# Holding a Greasy Helix Beside a Polar Patch

How does a small protein hold a greasy helix and a polar, partly charged surface at once? The helix offers leucine, isoleucine and phenylalanine side chains to bury, while the neighbouring loops carry groups that need hydrogen-bond partners whenever water is pushed aside. That was the problem posed by our target, a periplasmic heavy metal sensor from an Acidobacteriaceae bacterium, to a 92-residue minibinder. Every structure and effect here came from computation, and none was confirmed by experiment.

The target sequence: MKTKMLAGLILAAFLGLNVAAQDWYHDREERYHGEGWRSQIFVQVRSDLDHVWSARHASDKERNRLERTKQELTQLQAKLDAGRFDNGTLNDVIDSIRKSANDDRLSPRDRAVLSDDVNRLKDYQDNHNHWKR

The starting binder: SLENLAEGFFGGFLDYLKGRFSEEEVREILRLIAEEARRNPEFRRLLKSMMEKYGKEYYRQNYPPDEAEVEALDIERFLEEFLRSVEKEANA

Predicted structure:
């Protein structure tokens, strides 16, 4: 009885994790259709970072770096909303996310997500004067 | 590496559980899995066969296509790494 229930739950979870992962990647790609993502770029990147690291065991040092980066993304979003540009903080964020994009503990698919985030952040950096205002 | 694959697969499994159960319930489920795998060889064998099927599918979805690499996966070691993660999280 208990063994069969446990096996059934595990089976459902193994099936579900593959489906849920595909749903997340699809939903992420949909968020970048059109122009609406530009005004929320730092919220989007923070969400990607959360997802990619949500169930991974980061070292204490790496966890501290990731938490700092998420705080900086929140600061950058507030500054974007206020029409301000902070290149120093942006460089810190880009460097930090690039480290994660090169971390072989992450799947190649997750590393590609973070590499795309770096590219979008650099695009903002290069075009901040014309970034949807 | 096999360790990174197992950690990612466990992460997906854990995310599934956290989306449906409370933190306390998740820890209890993980504890029960670890106990049953230790005391019940048939359960461990069943778990291994499920991990082979769905772990290979996870590989195909998250890594560049390489069927030779998929067929070469050390499923016993993959299971051992998965159960290590189960035990670690159950005791967190």
């Amino acid at each position: 009885m208990k063994t069969k229930m446990l096996a059934g739950l595990i089976l459902a979870a193994f099936l579900g994790l593959n489906v849920a992962a595909q749903d997340w990647y699809h939903d992420r790609e949909e968020r970048y259709h059109g122009e609406g993502w530009r005004s929320q770029i730092f919220v989007q990147v923070r969400s990607d970072l959360d997802h990619v690291w949500s169930a991974r065991h980061a070292s204490d040092k790496e966890r501290n770096r990731l938490e700092r980066t998420k705080q900086e993304l929140t600061q950058l979003q507030a500054k974007l909303d206020a029409g301000r540009f902070d290149n120093g903080t942006l460089n810190d964020v880009i460097d930090s996310i690039r480290k994660s994009a090169n971390d072989d503990r992450l799947s190649p698919r997750d590393r590609a997500v973070l590499s795309d985030d770096v590219n979008r952040l650099k695009d903002y950096q290069d075009n901040h004067n014309h970034w949807k205002r | 590496s096999l360790e990174n694959l197992a950690e990612g697969f466990f992460g997906g499994f854990l995310d599934y559980l956290k989306g449906r159960f409370s933190e306390e319930e998740v820890r209890e489920i993980l504890r029960l899995i670890a106990e049953e795998a230790r005391r019940n060889p048939e359960f461990r064998r069943l778990l291994k066969s499920m991990m082979e099927k769905y772990g290979k599918e996870y590989y195909r979805q998250n890594y560049p296509p390489d069927e030779a690499e998929v067929e070469a996966l050390d499923i016993e070691r993959f299971l051992e790494e998965f159960l290590r993660s189960v035990e670690k999280e159950a005791n967190a």

In the starting model, the binder's first three helices gathered around the target's N-terminal helix, including Leu6, Leu9, Ile10, Phe14 and Leu17. Helices 1 and 3 also reached a polar patch formed by target Ser54 to His57 and Asp104 to Arg109. Each round mutated the current lead, the best binder so far, and was judged against it.

## The polar patch and the adjoining target helix

Round 1 tried E7R, and the predicted interaction with the target was preserved. Binder Glu7, in helix 1, had rested against target Arg56 and hydrogen-bonded to the His57 backbone. Arginine gave up both and leaned on His57 instead. Since reversing the charge mattered so little, this position probably contributed little. The starting design remained the current lead.

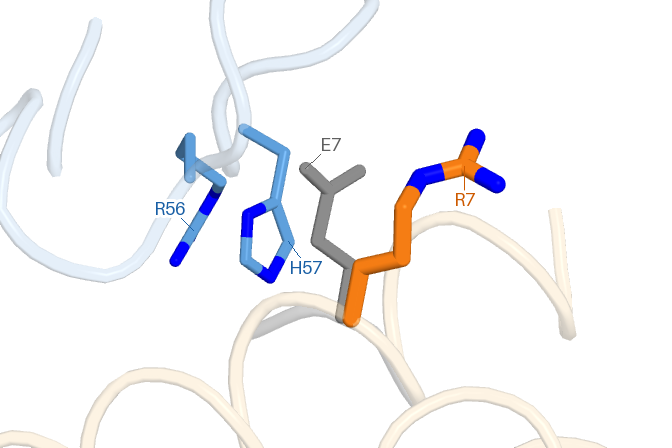
Binder mutation E7R, with the old side chain in gray, the new one in orange, and target Arg56 and His57 in blue. In every panel, a dashed line is a polar contact in that particular model; the description keeps to bonds found in a majority of the models.

With Y58M in round 2, affinity was expected to fall sharply. Binder Tyr58, in helix 3, had lain against target Leu17, but the methionine variant could not be placed reliably on the target. A flexible chain may have been a poor substitute for a broad, rigid ring, although there were no new contacts to check that against.

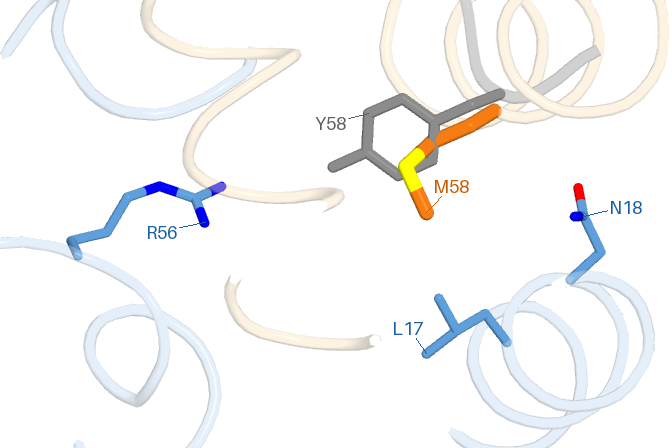
Binder mutation Y58M, with target Leu17, Asn18 and Arg56.

Round 3 paired L46I with Y63N, and in terms of predicted binding it was a large step backward. In binder helix 3, Leu46 had only grazed target Ala7, whereas Tyr63 had covered target Ser107 and Pro108. Again, no trustworthy bound arrangement emerged. Aromatic rings sit well against proline, which made the lost tyrosine a suspect, but the two mutations were never separated.

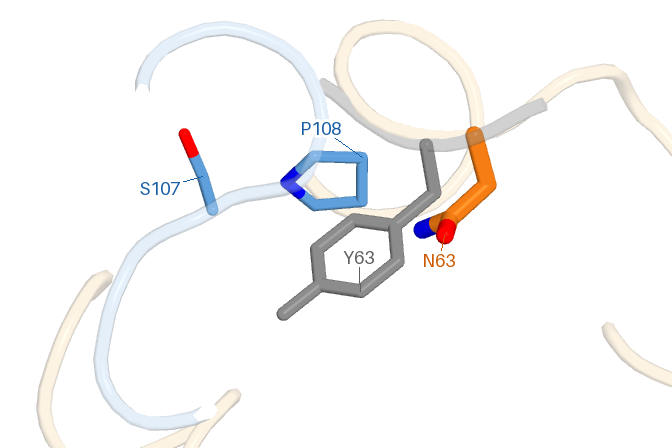
Binder mutation Y63N, with target Ser107 and Pro108.

N62D, in round 4, was a likely setback for modelled binding. Binder Asn62, late in helix 3, had shared a backbone-to-backbone hydrogen bond with target Arg109. Aspartate instead touched and hydrogen-bonded to target Ser107. Hydrogen bonds from binder Asp15 to target Ser54 and from binder Gln61 to target Gln22 also vanished, suggesting that a similarly sized but charged side chain had shifted the wider fit.

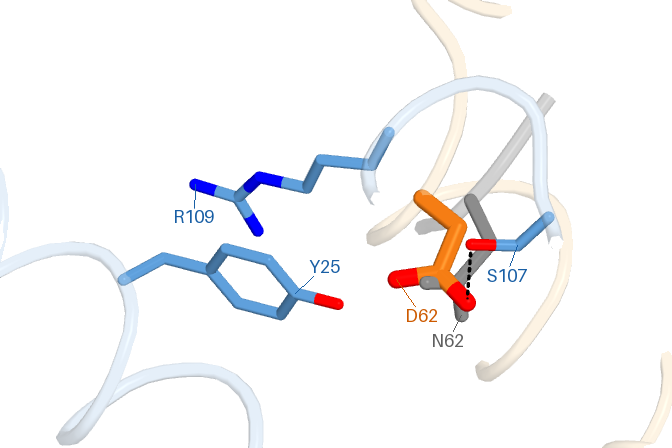
Binder mutation N62D, with target Tyr25, Ser107 and Arg109.

G12A and L17Y, applied together to helix 1 in round 5, yielded a binder predicted to be looser. Binder Ala12 met target Leu17, which glycine had scarcely reached. Binder Tyr17 kept leucine's contact with target Leu9, hydrogen-bonded to its backbone and reached target Ala13. Elsewhere, however, contacts with target Leu6, Ser54 and Arg56 were lost. Perhaps the added bulk displaced the binder, though neither mutation could be blamed alone.

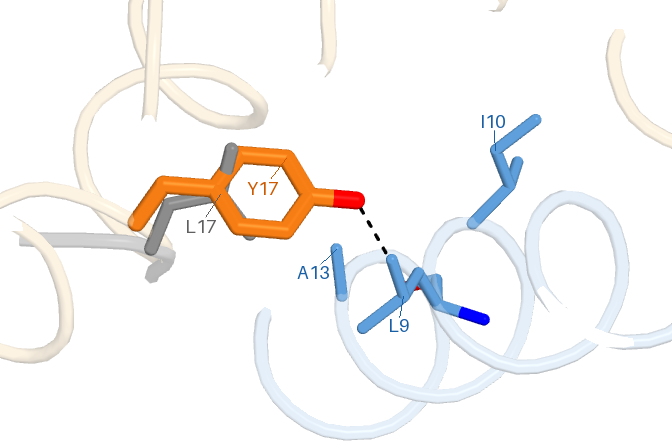
Binder mutation L17Y, with target Leu9, Ile10 and Ala13.

In the N62S variant of round 6, the computed interaction was weakened. Binder Ser62 retained the backbone bond to target Arg109 and added one from its backbone to Ser107. Yet the hydrogen bonds to target Ser54 and Gln22 disappeared, as they had with aspartate. Charge alone could not explain both results, so asparagine's particular shape and amide may have mattered. The starting design was still the current lead.

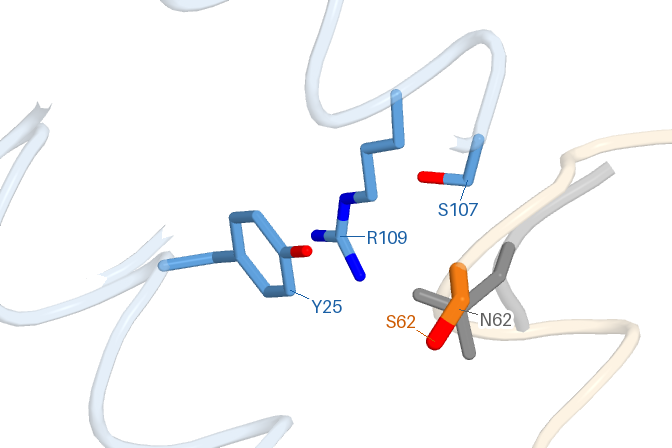
Binder mutation N62S, with target Tyr25, Ser107 and Arg109.

## Around target Ser54 and Pro108

With D15N in round 7, affinity was expected to rise greatly, and this variant became the current lead. Binder Asp15, in helix 1, had hydrogen-bonded to target Ser54. Asparagine kept that bond, nestled against the serine and also bonded to its backbone. An amide can donate hydrogen bonds where a carboxylate only accepts, which plausibly suited this spot. A salt bridge also appeared between binder Glu7 and target Arg105, while binder Gln61 lost its bond to target Gln22.

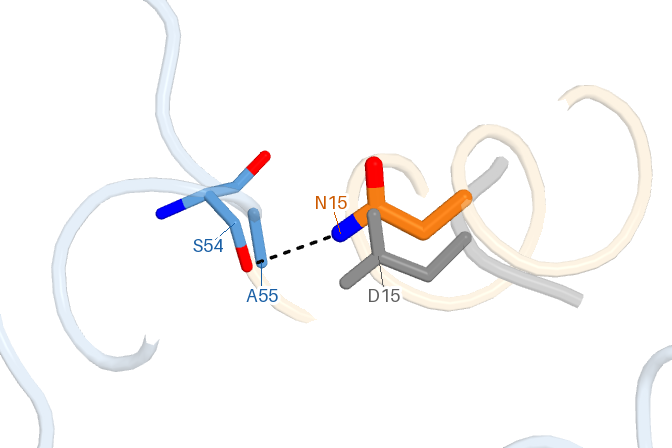
Binder mutation D15N, with target Ser54 and Ala55.

Round 8 combined E28R and P64E, an improvement in terms of predicted binding, and both were carried forward. Binder position 28, in helix 2, made no lasting target contact before or after. In the loop after helix 3, binder Pro64 had touched target Pro108, whereas glutamate found no steady partner. The contacts did not explain this gain, and neither mutation could claim it alone.

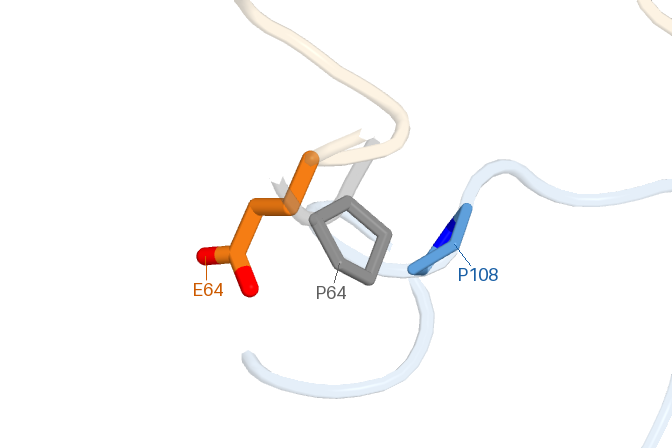
Binder mutation P64E, with target Pro108.

## From target Phe14 across to Arg109

F9I, in round 9, was predicted to be a severe setback. Binder Phe9, in helix 1, had pressed against target Phe14 and Leu17, and isoleucine still reached both. But binder Leu47 lost touch with target Phe14, and binder Tyr16 with target Gly16. The smaller, branched side chain presumably could not support the surrounding cluster as the flat ring had, despite being hydrophobic too.

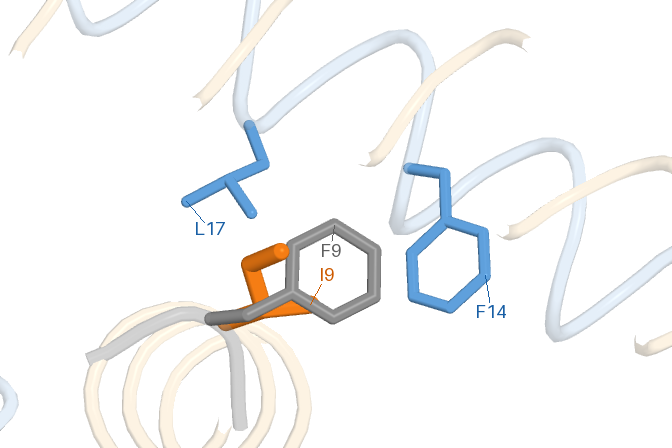
Binder mutation F9I, with target Phe14 and Leu17.

Q61I, applied to helix 3 in round 10, yielded a binder predicted to be tighter and joined the current lead. Just beforehand, binder Gln61 had contacted only target Gln22. Isoleucine lay against target Asn18, Ala21, Gln22 and Tyr25, and its backbone hydrogen-bonded to Arg109. Nearby, binder Asn62 gained hydrogen bonds to target Tyr25 and Ser107, and binder Glu64 reached target Arg109. A nonpolar side chain apparently suited the alanine methyl and tyrosine ring, and may have settled its neighbours too.

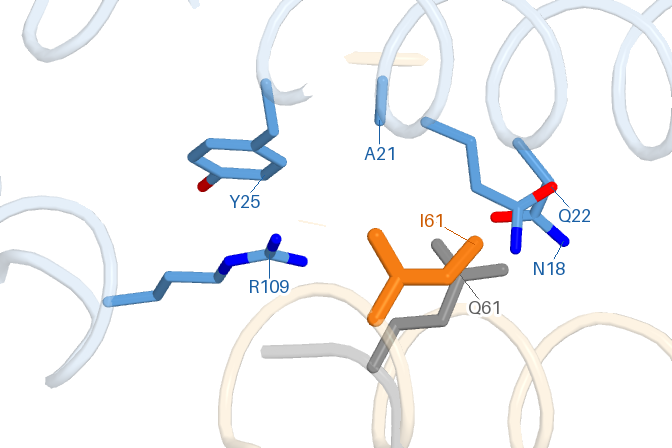
Binder mutation Q61I, with target Asn18, Ala21, Gln22, Tyr25 and Arg109.

In the round 11 variant, carrying Y63I and E64G, the modelled interaction was greatly weakened. Binder Tyr63 had covered target Ser107 and Pro108, while isoleucine reached only the proline. Binder Glu64 had by now formed a salt bridge with target Arg109, which glycine could not supply. Binder Tyr16 and Tyr58 also lost contacts on the target helix. The missing ring, the missing charge or a floppier loop could each have contributed.

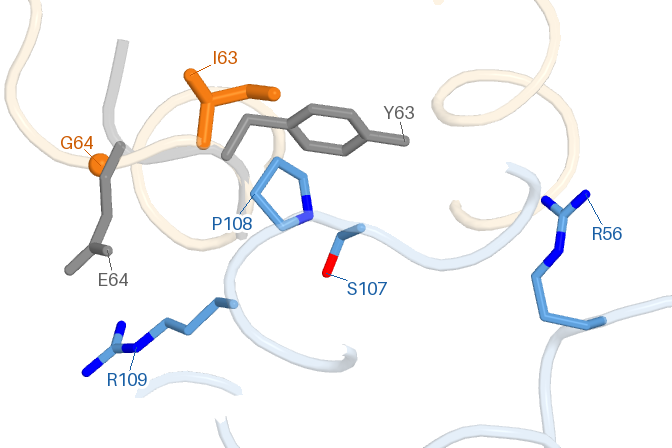
Binder mutations Y63I and E64G, with target Arg56, Ser107, Pro108 and Arg109.

## The first turns of the target helix and the Arg56 loop

With L32E in round 12, affinity was expected to stay about level, and the current lead stood. Binder Leu32, in helix 2, had touched target Leu6. Glutamate maintained that contact and added a salt bridge to target Lys2. Water competes strongly for charged groups, which may be why the new pair brought no clear benefit.

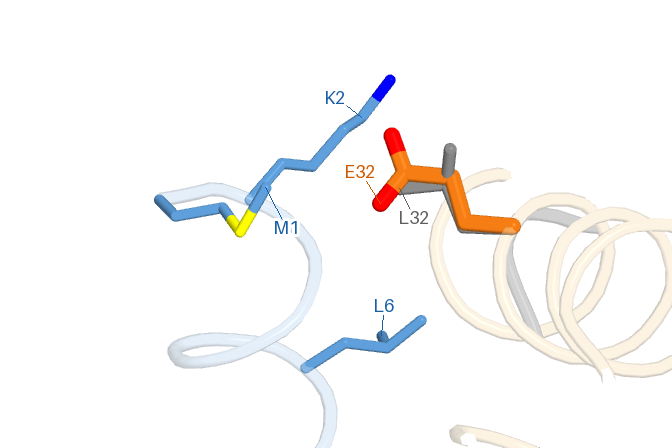
Binder mutation L32E, with target Met1, Lys2 and Leu6.

In terms of computed binding, I29V in round 13 was neither a gain nor a loss, and it was not kept. Both side chains reached target Leu9 from binder helix 2, so isoleucine's extra carbon seemed dispensable.

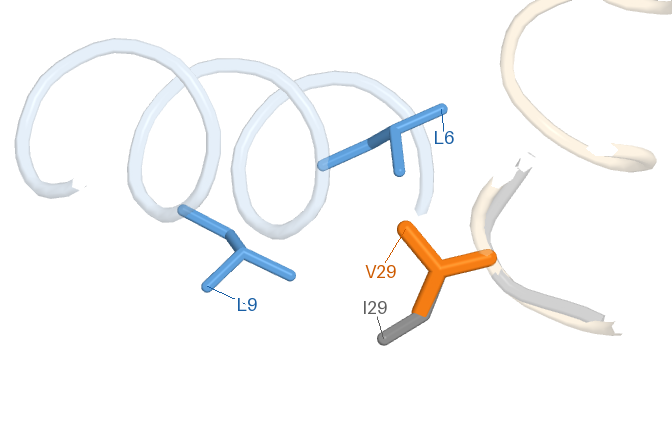
Binder mutation I29V, with target Leu6 and Leu9.

E7H, in round 14, was predicted to be a wash, so glutamate stayed. By this stage binder Glu7 only brushed target Ala55 and Arg56, and histidine did the same. Together with the earlier arginine, this suggested a position tolerant of quite different polar side chains.

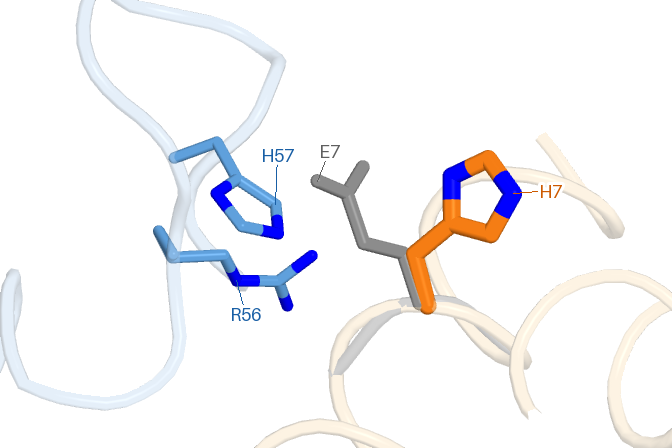
Binder mutation E7H, with target Arg56 and His57.

N40D, applied in round 15, yielded a binder modelled as roughly equivalent to the current lead, and it was set aside. Binder Asn40, in the loop after helix 2, had barely reached target Thr3, and aspartate made no persistent contact. Packing shifted at binder Glu36 and Phe43, but the new charge was probably too peripheral to matter.

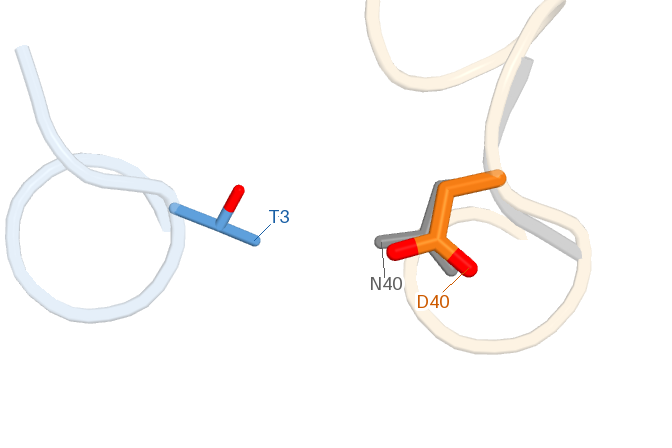
Binder mutation N40D, with target Thr3.

In the L47M variant of round 16, the predicted interaction was preserved, and the current lead was unchanged. Binder Leu47, in helix 3, had contacted target Ile10 and Phe14, while methionine kept only Ile10. Other binder side chains around that phenylalanine may have cushioned the loss.

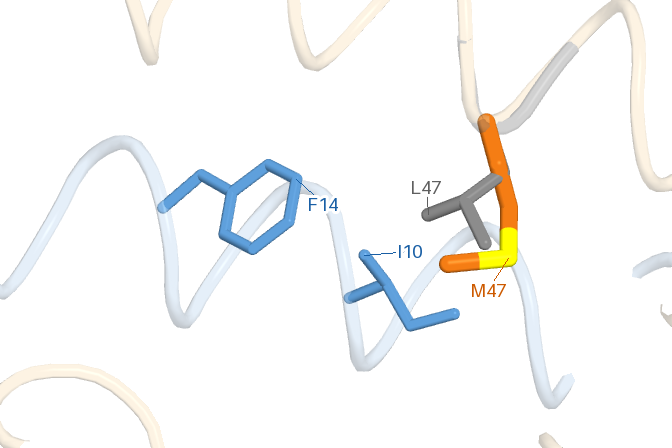
Binder mutation L47M, with target Ile10 and Phe14.

## The whole interface

The best design overall was the one from round 10, carrying D15N, E28R, Q61I and P64E. Its predicted binding was far better than that of the starting design, and its interface was modelled with confidence.

The final binder: SLENLAEGFFGGFLNYLKGRFSEEEVRRILRLIAEEARRNPEFRRLLKSMMEKYGKEYYRINYEPDEAEVEALDIERFLEEFLRSVEKEANA

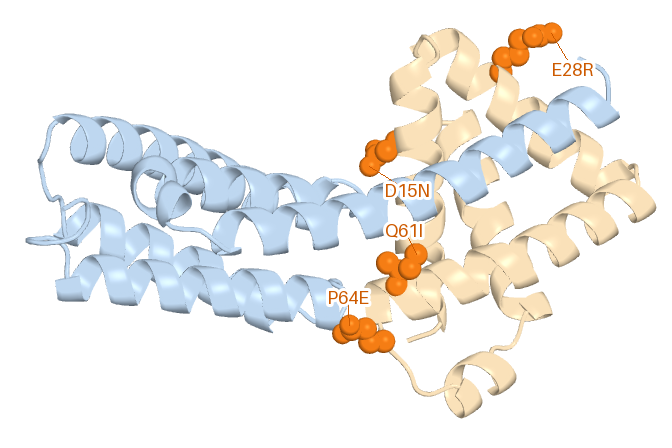
The final complex, with the target in pale blue, the binder in pale orange and the side chains changed from the start as orange spheres.

So what did this target want? Along its hydrophobic helix, the predictions favored a nonpolar cradle, including binder Phe9, Phe13, Tyr16, Phe43, Met50, Tyr54 and Tyr58. Of these, only positions 9 and 58 were varied, and both fared much worse without their rings. Conservative swaps at binder positions 29 and 47 were tolerated, as were charge changes at 7, 32 and 40.

Toward the polar patch, the predictions favored neutral amides at binder positions 15 and 62, with a branched hydrophobic side chain at 61 against target Ala21 and Tyr25. They also favored a binder with Tyr63 on target Pro108 and Glu64 beside target Arg109, though that evidence came only from paired mutations. They argued against enlarging binder positions 12 and 17 together, replacing Asn62 with aspartate or serine, and giving up the aromatic rings that faced target Phe14 and Leu17.